The target is a leucine-rich repeat-containing N-terminal plant-type domain-containing protein from Pentapetalae.

Target sequence: MATCPMRFQRPWLLYILHLYILVNKNGALSPDGEALLRFRNAIISSDGILPLWRPEDTDPCNWRGVTCDLKTKRVIYLSLKNHKLSGPISPDLGKLEHLRVLALYNNNFYGTIPSELGNCTELQGIFLQSNYISGPIPGELGNLTVLQNLLVIF

Starting minibinder sequence: ERFEAVRRFKQFVEDAKPGEQVILLVFDDKGREVLSSEFEADDEEAADEALKELEDILKSDDSPYEIEFFRVRR

Structure prediction before any mutation:
Amino acid sequence: MATCPMRFQRPWLLYILHLYILVNKNGALSPDGEALLRFRNAIISSDGILPLWRPEDTDPCNWRGVTCDLKTKRVIYLSLKNHKLSGPISPDLGKLEHLRVLALYNNNFYGTIPSELGNCTELQGIFLQSNYISGPIPGELGNLTVLQNLLVIF
Amino acid sequence: ERFEAVRRFKQFVEDAKPGEQVILLVFDDKGREVLSSEFEADDEEAADEALKELEDILKSDDSPYEIEFFRVRR
């Protein structure tokens, strides 16, 4: 029998492995999705809406409460209003750089408004009323030149 | 003045471009949600329904409502 190592001279085998690797790399969750999972991880209690956010998805655009730009797949609207969500509002929401509307009202969120929301320069509306939010409004929200509405506490 | 918001919302929807999503939120004087409507700008049925619901709320009593609407480009 030929013991020739030329069996390794099938460069198309490396090519096939390369194609296989490329196909399997497309399972990684987008940065916006990762930021949302970190936000979820800060939440202490929920009514079951957030477990439907699946880490194995490639983007968060079909997640309950999440609306994306159809072209870029960036998160533009996060609405988790009217649930029993409890915990702090994670600074990781500031990584949603294209966020236009944040609606978290009527929950049990506590703590302060994270200054990192000032990084979401496209924010038009922030609705946080009917929670247990406290502390000062961060000065960084002054960077939000298109912000039309900020509702925190009545 | 009270129904001025209805005219503003109607014009806002008419000015929206295809591919935009319209969001209408209405709160009472305690910040509680009275209406939440989200629809594609070119969905005329949803737009007409949202407009009708807003009108019905404003006809139901004289309470001050906070009426907020915006568009998000997709």
């Amino acid at each position: 029998m030929a013991t020739c190592p030329m069996r390794f001279q099938r460069p198309w085998l490396l090519y096939i492995l390369h194609l296989y690797i490329l196909v399997n790399k497309n399972g990684a969750l987008s940065p916006d999705g990762e930021a949302l999972l970190r936000f979820r991880n800060a939440i202490i209690s929920s009514d079951g809406i957030l477990p439907l956010w699946r880490p194995e998805d490639t983007d968060p655009c079909n997640w309950r409460g999440v609306t994306c730009d159809l072209k870029t797949k960036r998160v533009i609207y996060l609405s988790l209003k009217n649930h029993k969500l409890s915990g702090p509002i994670s600074p990781d929401l500031g990584k949603l750089e294209h966020l236009r509307v944040l609606a978290l009202y009527n929950n049990n969120f506590y703590g302060t408004i994270p200054s990192e929301l000032g990084n979401c320069t496209e924010l038009q509306g922030i609705f946080l009323q009917s929670n247990y939010i406290s502390g000062p409004i961060p000065g960084e929200l002054g960077n939000l030149t298109v912000l039309q509405n900020l509702l925190v506490i009545f | 003045e009270r129904f001025e918001a209805v005219r503003r919302f109607k014009q806002f929807v008419e000015d929206a471009k295809p591919g935009e999503q319209v969001i209408l939120l209405v709160f009472d004087d305690k910040g509680r949600e009275v209406l939440s409507s989200e629809f594609e700008a070119d969905d005329e049925e949803a737009a007409d329904e949202a407009l009708k619901e807003l009108e019905d709320i404003l006809k139901s009593d004289d309470s001050p409502y906070e009426i907020e609407f915006f568009r998000v480009r997709r």

All structures and binding effects here are predictions drawn from modelled interfaces, not measurements.

The first variant, L25I/E38Y/R74L, was predicted to impair binding severely. In the starting binder, L25 on the first strand lay against the target's F127, E38 on the second hydrogen-bonded to the target's Y77, and R74 in the terminal loop rested on the target's L70. The variant could not be placed reliably on the target, so the damage could not be traced to any one change.

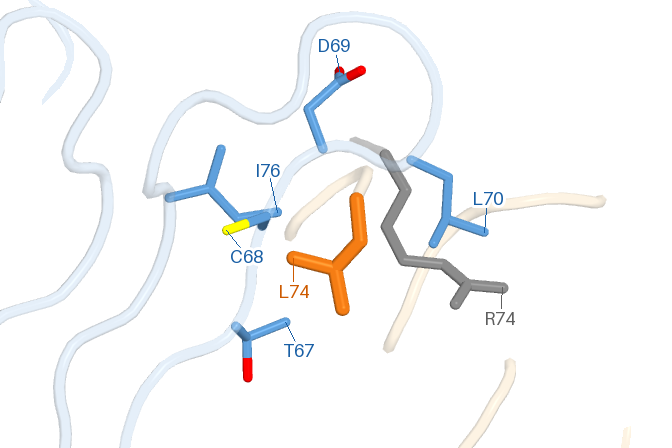
R74L near target T67, C68, D69, L70 and I76, with the variant laid onto the earlier pose, the old side chain gray, the new one orange and target residues blue. Here and below, any dashes link polar atoms that lie close in one sampled model; only those that persist from model to model count as bonds in the text.

F69S/F70P/R74I also scored below the starting design, and its position on the target was uncertain. The binder's F69 had made no lasting contact, but its neighbor F70, on the third strand, had covered the target's V101 and F127. Proline removes that aromatic ring and lacks the backbone NH used in strand pairing, a plausible cost, though not one tested alone.

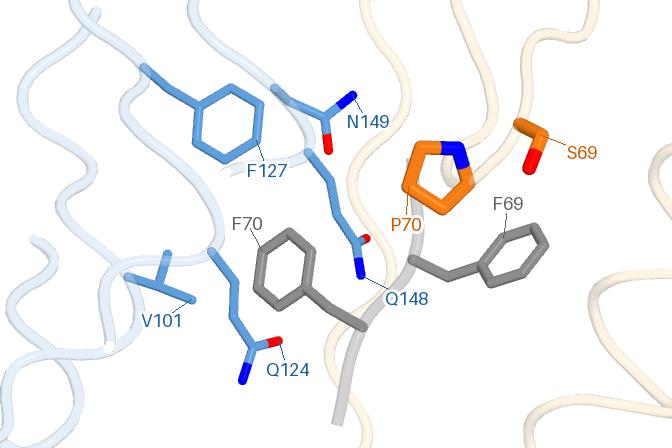
F70P and F69S, laid onto the earlier pose, near target V101, Q124, F127, Q148 and N149.

E68N was expected to help greatly and became the best design so far. Like the glutamate before it, this third-strand asparagine packed against the target's F127 and N149 and hydrogen-bonded to N149. Since the partners were the same, they did not explain the gain. A shorter, neutral amide may make that bond without the cost of partly burying a charge beside an aromatic ring.

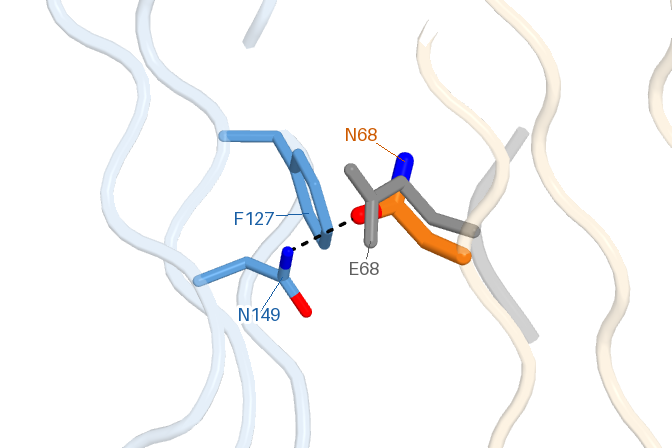
E68N beside target F127 and N149.

Adding V72L/R73K gave a much better predicted binder, and both changes were carried forward. At the end of the binder's third strand, V72 had touched the target's I76 and R100, whereas the longer leucine reached Y77, R100 and V101. The binder's R73 had only grazed the surface, while K73 formed a backbone hydrogen bond with the target's R100. Either change might have outweighed the loss of a hydrogen bond from binder E66 to target N149.

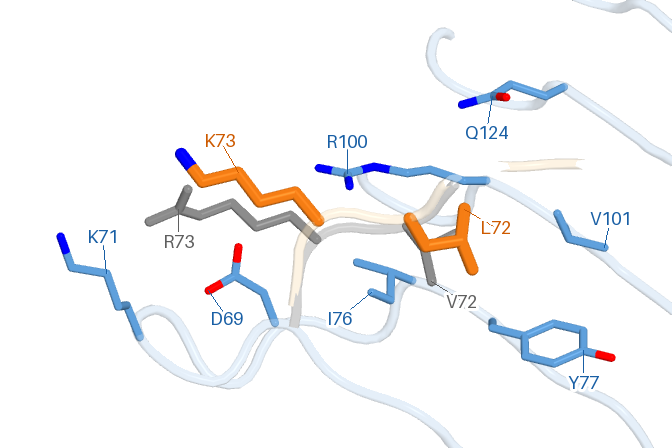
V72L and R73K among target D69, K71, I76, Y77, R100, V101 and Q124.

E4A/D61S left predicted binding essentially unchanged and was not kept. Binder position 4, in the first helix, and position 61, in a loop, had no steady contact with the target before or after, so removing their negative charges probably mattered little.

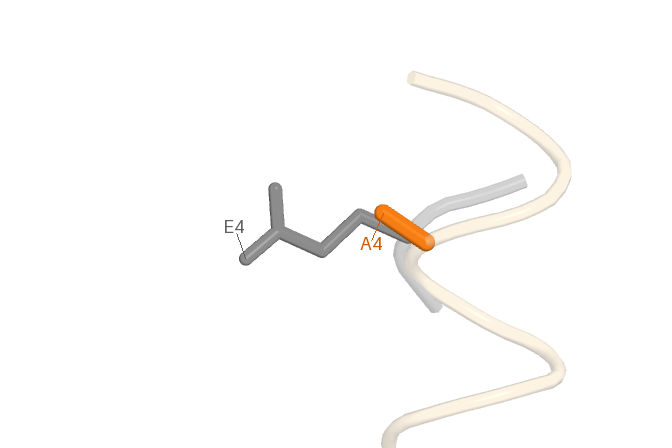
E4A, with no target residue close enough to be drawn.

By the model, S36G/N68D/L72I was far less likely to bind than the best design so far. Glycine removed the second-strand hydroxyl that had hydrogen-bonded to the target's K81, and binder E33 lost its bond to target N82. D68 kept asparagine's partners but brought back a negative charge. Isoleucine, which branches closer to the backbone than leucine, touched the target's I76 and Y77 but gave up R100 and V101. Any of these could have contributed.

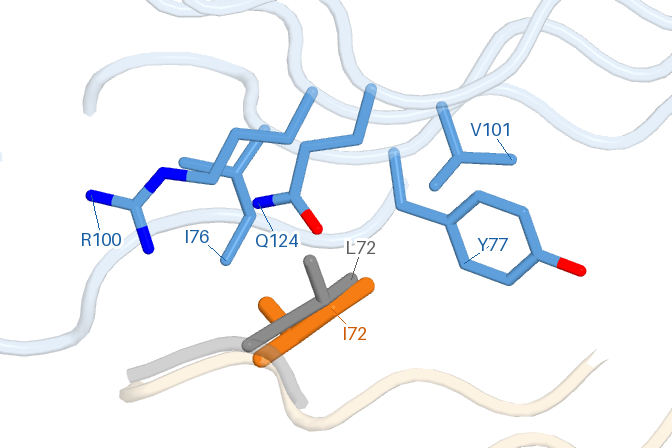
L72I among target I76, Y77, R100, V101 and Q124.

Q21L/L25V/F27W, all on the binder's first strand, scored far below the best design so far. Position 21 stayed at the fringe, near the target's T67. The smaller V25 no longer packed on target F127, and W27 kept the target's Y105 and F127 but lost L151. The backbone hydrogen bond from binder G31 to target Q129 also vanished, and binder N68 and F70 packed less extensively. Shrinking one side chain while enlarging its neighbor may have spoiled the fit around F127.

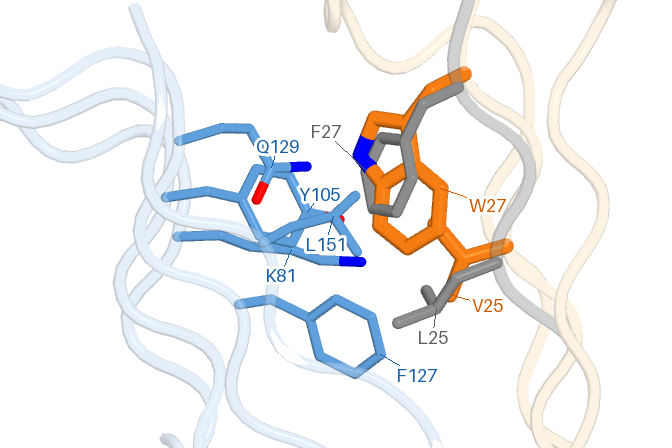
F27W and L25V near target K81, Y105, F127, Q129 and L151.

With F27Y/E33V/N68T, the model predicted a steep loss of binding and found no dependable pose. The binder's loop residue E33 had formed a salt bridge with the target's K81, hydrogen-bonded to N82 and Y105, and packed on Y105. Valine can supply none of those polar interactions. The variant also added a hydroxyl to a ring that had sat among largely nonpolar side chains and replaced the amide at position 68, so the cause remained unresolved.

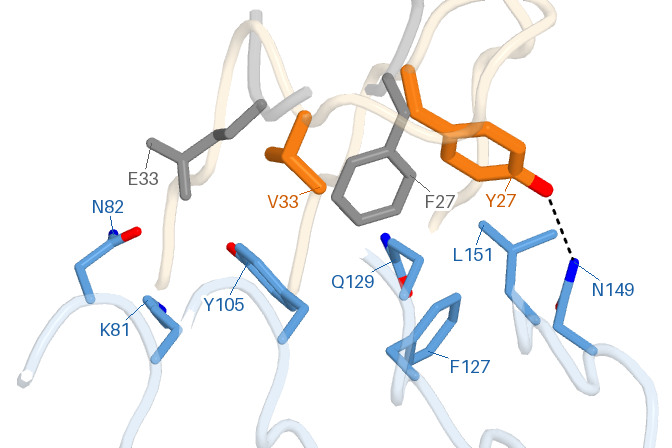
F27Y and E33V near target K81, N82, Y105, F127, Q129, N149 and L151.

F27Y/E33D/L72F was likewise a far poorer predicted binder, with no trustworthy placement. Aspartate preserves the charge at binder position 33, but may be too short to reach the target's K81, N82 and Y105 together. Phenylalanine might crowd the spot where leucine had met target Y77, R100 and V101. F27Y, shared with the previous variant, was another suspect.

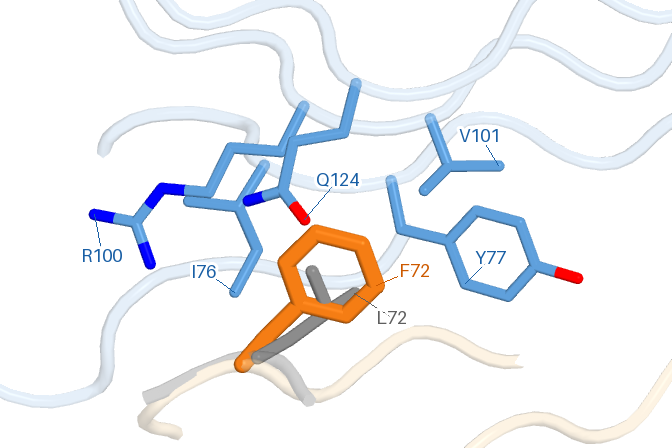
L72F, laid onto the earlier pose, near target I76, Y77, R100, V101 and Q124.

L72Y/K73W/R74I was expected to hurt badly. Its bound arrangement was uncertain, leaving only the old contacts to reason from. The binder's L72 had filled a patch beside target Y77, K73 had bonded to target R100, and R74 had packed on target T67 and L70 while making a backbone-to-backbone hydrogen bond with L70. Bulky rings followed by a branched residue may not let the tail lie so close.

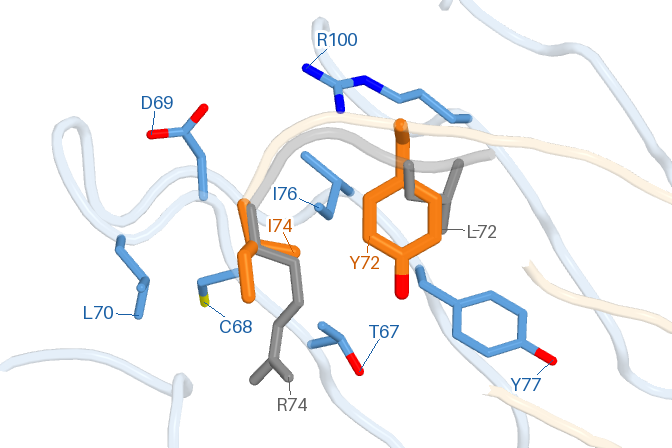
L72Y and R74I near target T67, C68, D69, L70, I76, Y77 and R100.

Next came D62P/R74S, which was predicted to impair binding. The binder's loop position 62 stayed off the interface. S74 only brushed the target's D69, losing arginine's packing on T67 and L70 and its backbone bond. That pointed toward the tail, although proline could also have affected the binder's fold.

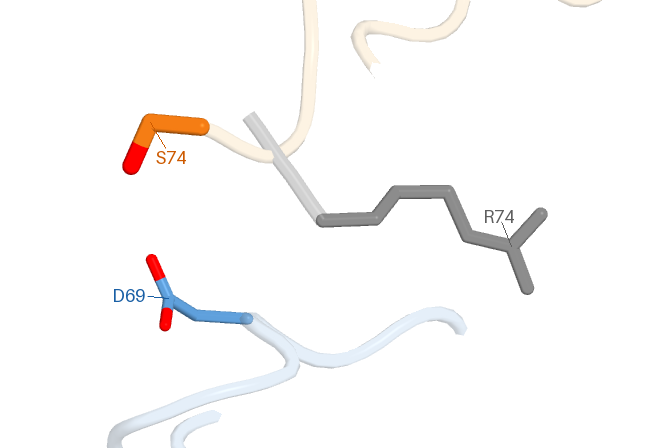
R74S beside target D69, with the old binder laid onto the new pose.

K30L/N68S/R74D scored below the best design so far. In a binder loop, L30 gained only glancing contact with the target's S130 and I153. S68 still hydrogen-bonded to target N149 and touched F127, but no longer packed on N149. D74 kept its packing on target L70 without the T67 contact or the backbone bond, and binder L72 slipped off target V101. The shorter side chains seemed to cover less of the surface.

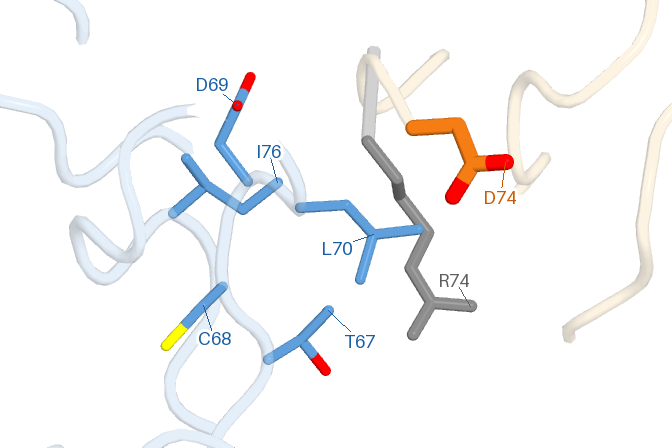
R74D near target T67, C68, D69, L70 and I76.

The model rated E66W/N68Q/R74Y much less likely to bind. On the binder's third strand, W66 lost even glutamate's faint contact with target N149 and L151. Q68 kept asparagine's partners, while Y74 retained only packing on target L70. Binder E38 also stopped packing on target Y77, and binder F70 drew away from target Q124 and G125. The larger side chains, it appeared, had loosened the fit across the sheet.

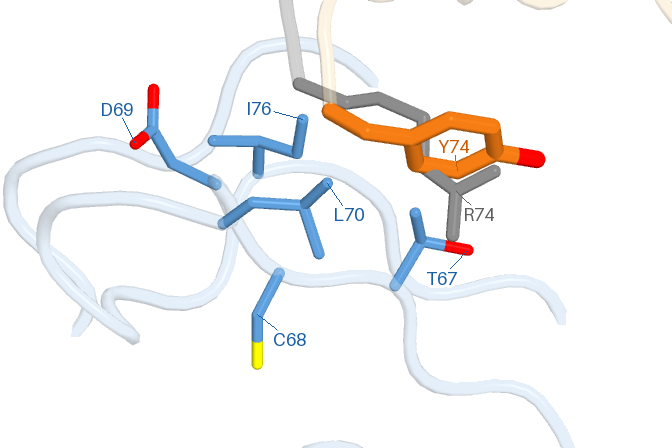
R74Y near target T67, C68, D69, L70 and I76.

Q21L/E40R/K73P was predicted to improve binding and became the best design so far. The binder's L21 just brushed target T67 and Y77, and R40, on the second strand, made no steady contact. P73 traded lysine's backbone hydrogen bond for packing on the target's I76 and R100, while binder L72 lost target V101 and binder R74 lost target T67. Proline may have both stiffened the tail and offered a compact nonpolar surface, but its share of the gain was not isolated.

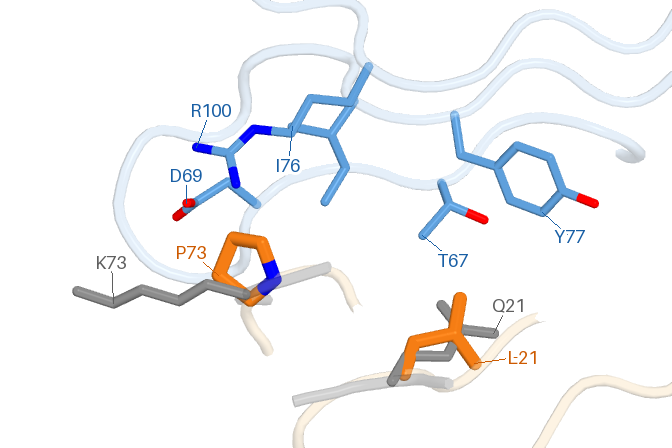
K73P and Q21L near target T67, D69, I76, Y77 and R100.

N68K alone made a poorer predicted binder. Lysine still lay against the target's F127 and N149, but the hydrogen bond to N149 was gone. The tail shifted too: binder P73 left target I76, while binder L72 regained target V101 and binder R74 reached target T67 and the backbone of C68. Those additions did not compensate. Together with E68N, this suggested a preference for a neutral side chain able to bond to N149.

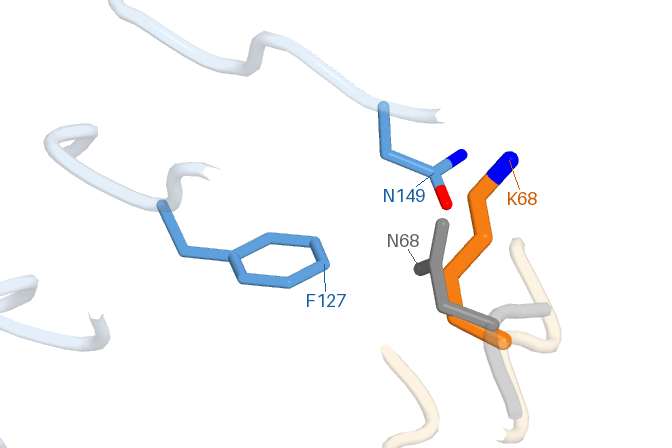
N68K beside target F127 and N149.

F70Y/R74S was expected to hurt. The binder's Y70 preserved phenylalanine's packing on the target's V101, Q124, G125 and F127 and added a hydrogen bond to N149. S74 still touched target L70 but lost the backbone bond to it. Nearby, binder P73 came off target I76 as binder L72 picked up target V101. A less securely held tail was one possible explanation.

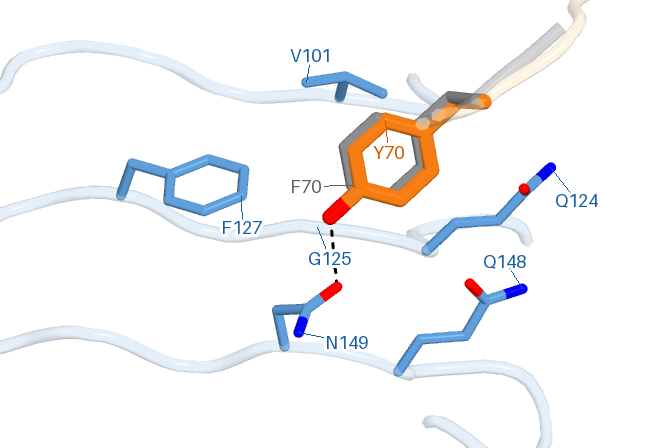
F70Y among target V101, Q124, G125, F127, Q148 and N149.

F3M/D42E scored about level with the best design so far, which was retained. Both changes were conservative and lay in binder loops that had no lasting target contact in either design.

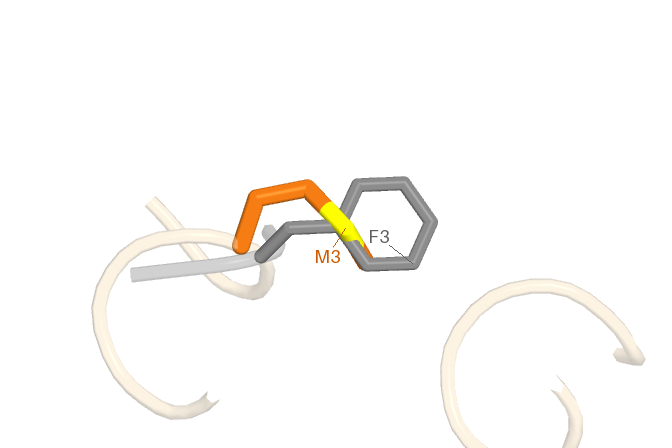
F3M, with no target residue close enough to be drawn.

E38D/I57L/D62P lowered the predicted chance of binding. Binder positions 57, in the second helix, and 62 remained away from the target. E38 had both hydrogen-bonded to and packed on the target's Y77, which the shorter aspartate hardly reached. Binder P73 also left target I76, although binder I23 and L72 gained target V101 and binder R74 gained target T67. Lost reach was the most direct explanation, but an effect of the other changes could not be excluded.

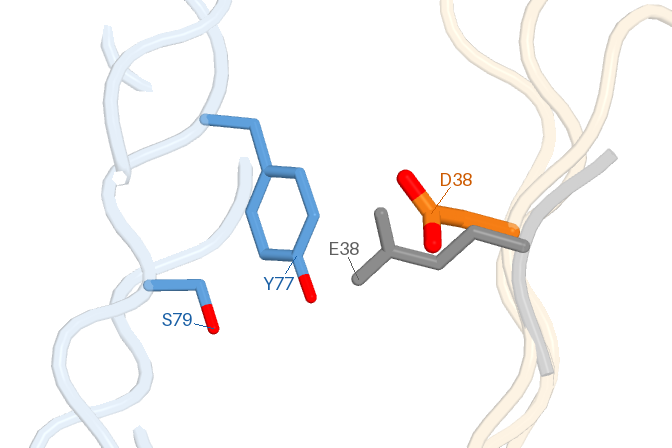
E38D near target Y77 and S79.

F70Y on its own was predicted to make no real difference and was not adopted. The ring again covered the target's V101, Q124, G125 and F127, and its new hydrogen bond to N149 brought no net benefit, perhaps because the hydroxyl had to shed water to form it. This implicated R74S in the earlier decline of F70Y/R74S.

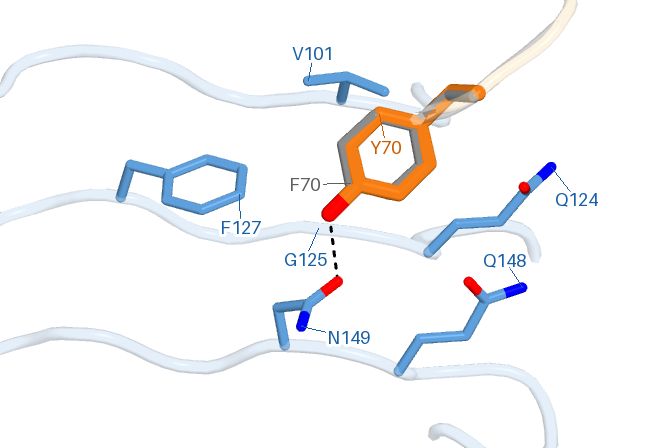
F70Y beside target V101, Q124, G125, F127, Q148 and N149.

The best design overall carried Q21L/E40R/E68N/V72L/R73P relative to the start. It was a far better predicted binder, with a confidently modelled interface.

Final sequence: ERFEAVRRFKQFVEDAKPGELVILLVFDDKGREVLSSEFRADDEEAADEALKELEDILKSDDSPYEINFFRLPR

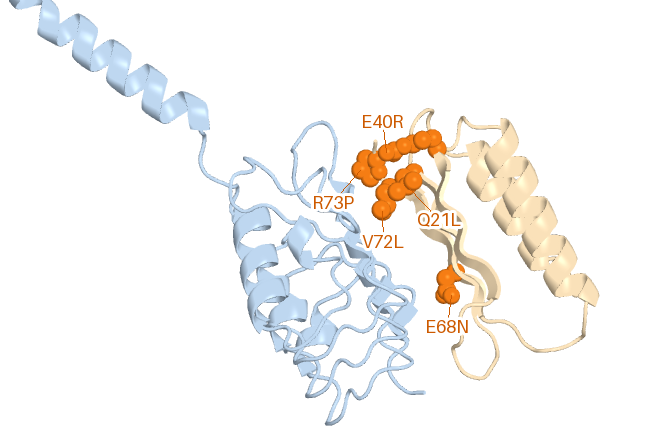
The final complex, with the target pale blue, the binder pale orange and the side chains that differ from the start as orange spheres.

The predictions favor a binder that lays nonpolar strand residues across this target's sheet. Binder L25, F27 and F70 surrounded the target's F127, with F27 extending to Y105 and L151, and either phenylalanine or tyrosine served at position 70. Binder I23 and L72 covered the target's Y77, and L72 and P73 met I76 and R100. At binder position 68, the clearest preference was for asparagine, short, neutral and hydrogen-bonded to target N149.

Around that core, the predictions favor keeping the binder's polar anchors: glutamate at 33 for target K81, N82 and Y105, serine at 36 for K81, glutamate at 38 for Y77, the G31 backbone for Q129, and arginine at 74 against L70. They argue against a charge at 68 and against replacing R74, especially with serine. More tentatively, because these changes were only tried in combination, they disfavor shortening the glutamates, altering L25 or F27, placing proline at 70, and putting isoleucine or an aromatic ring at 72.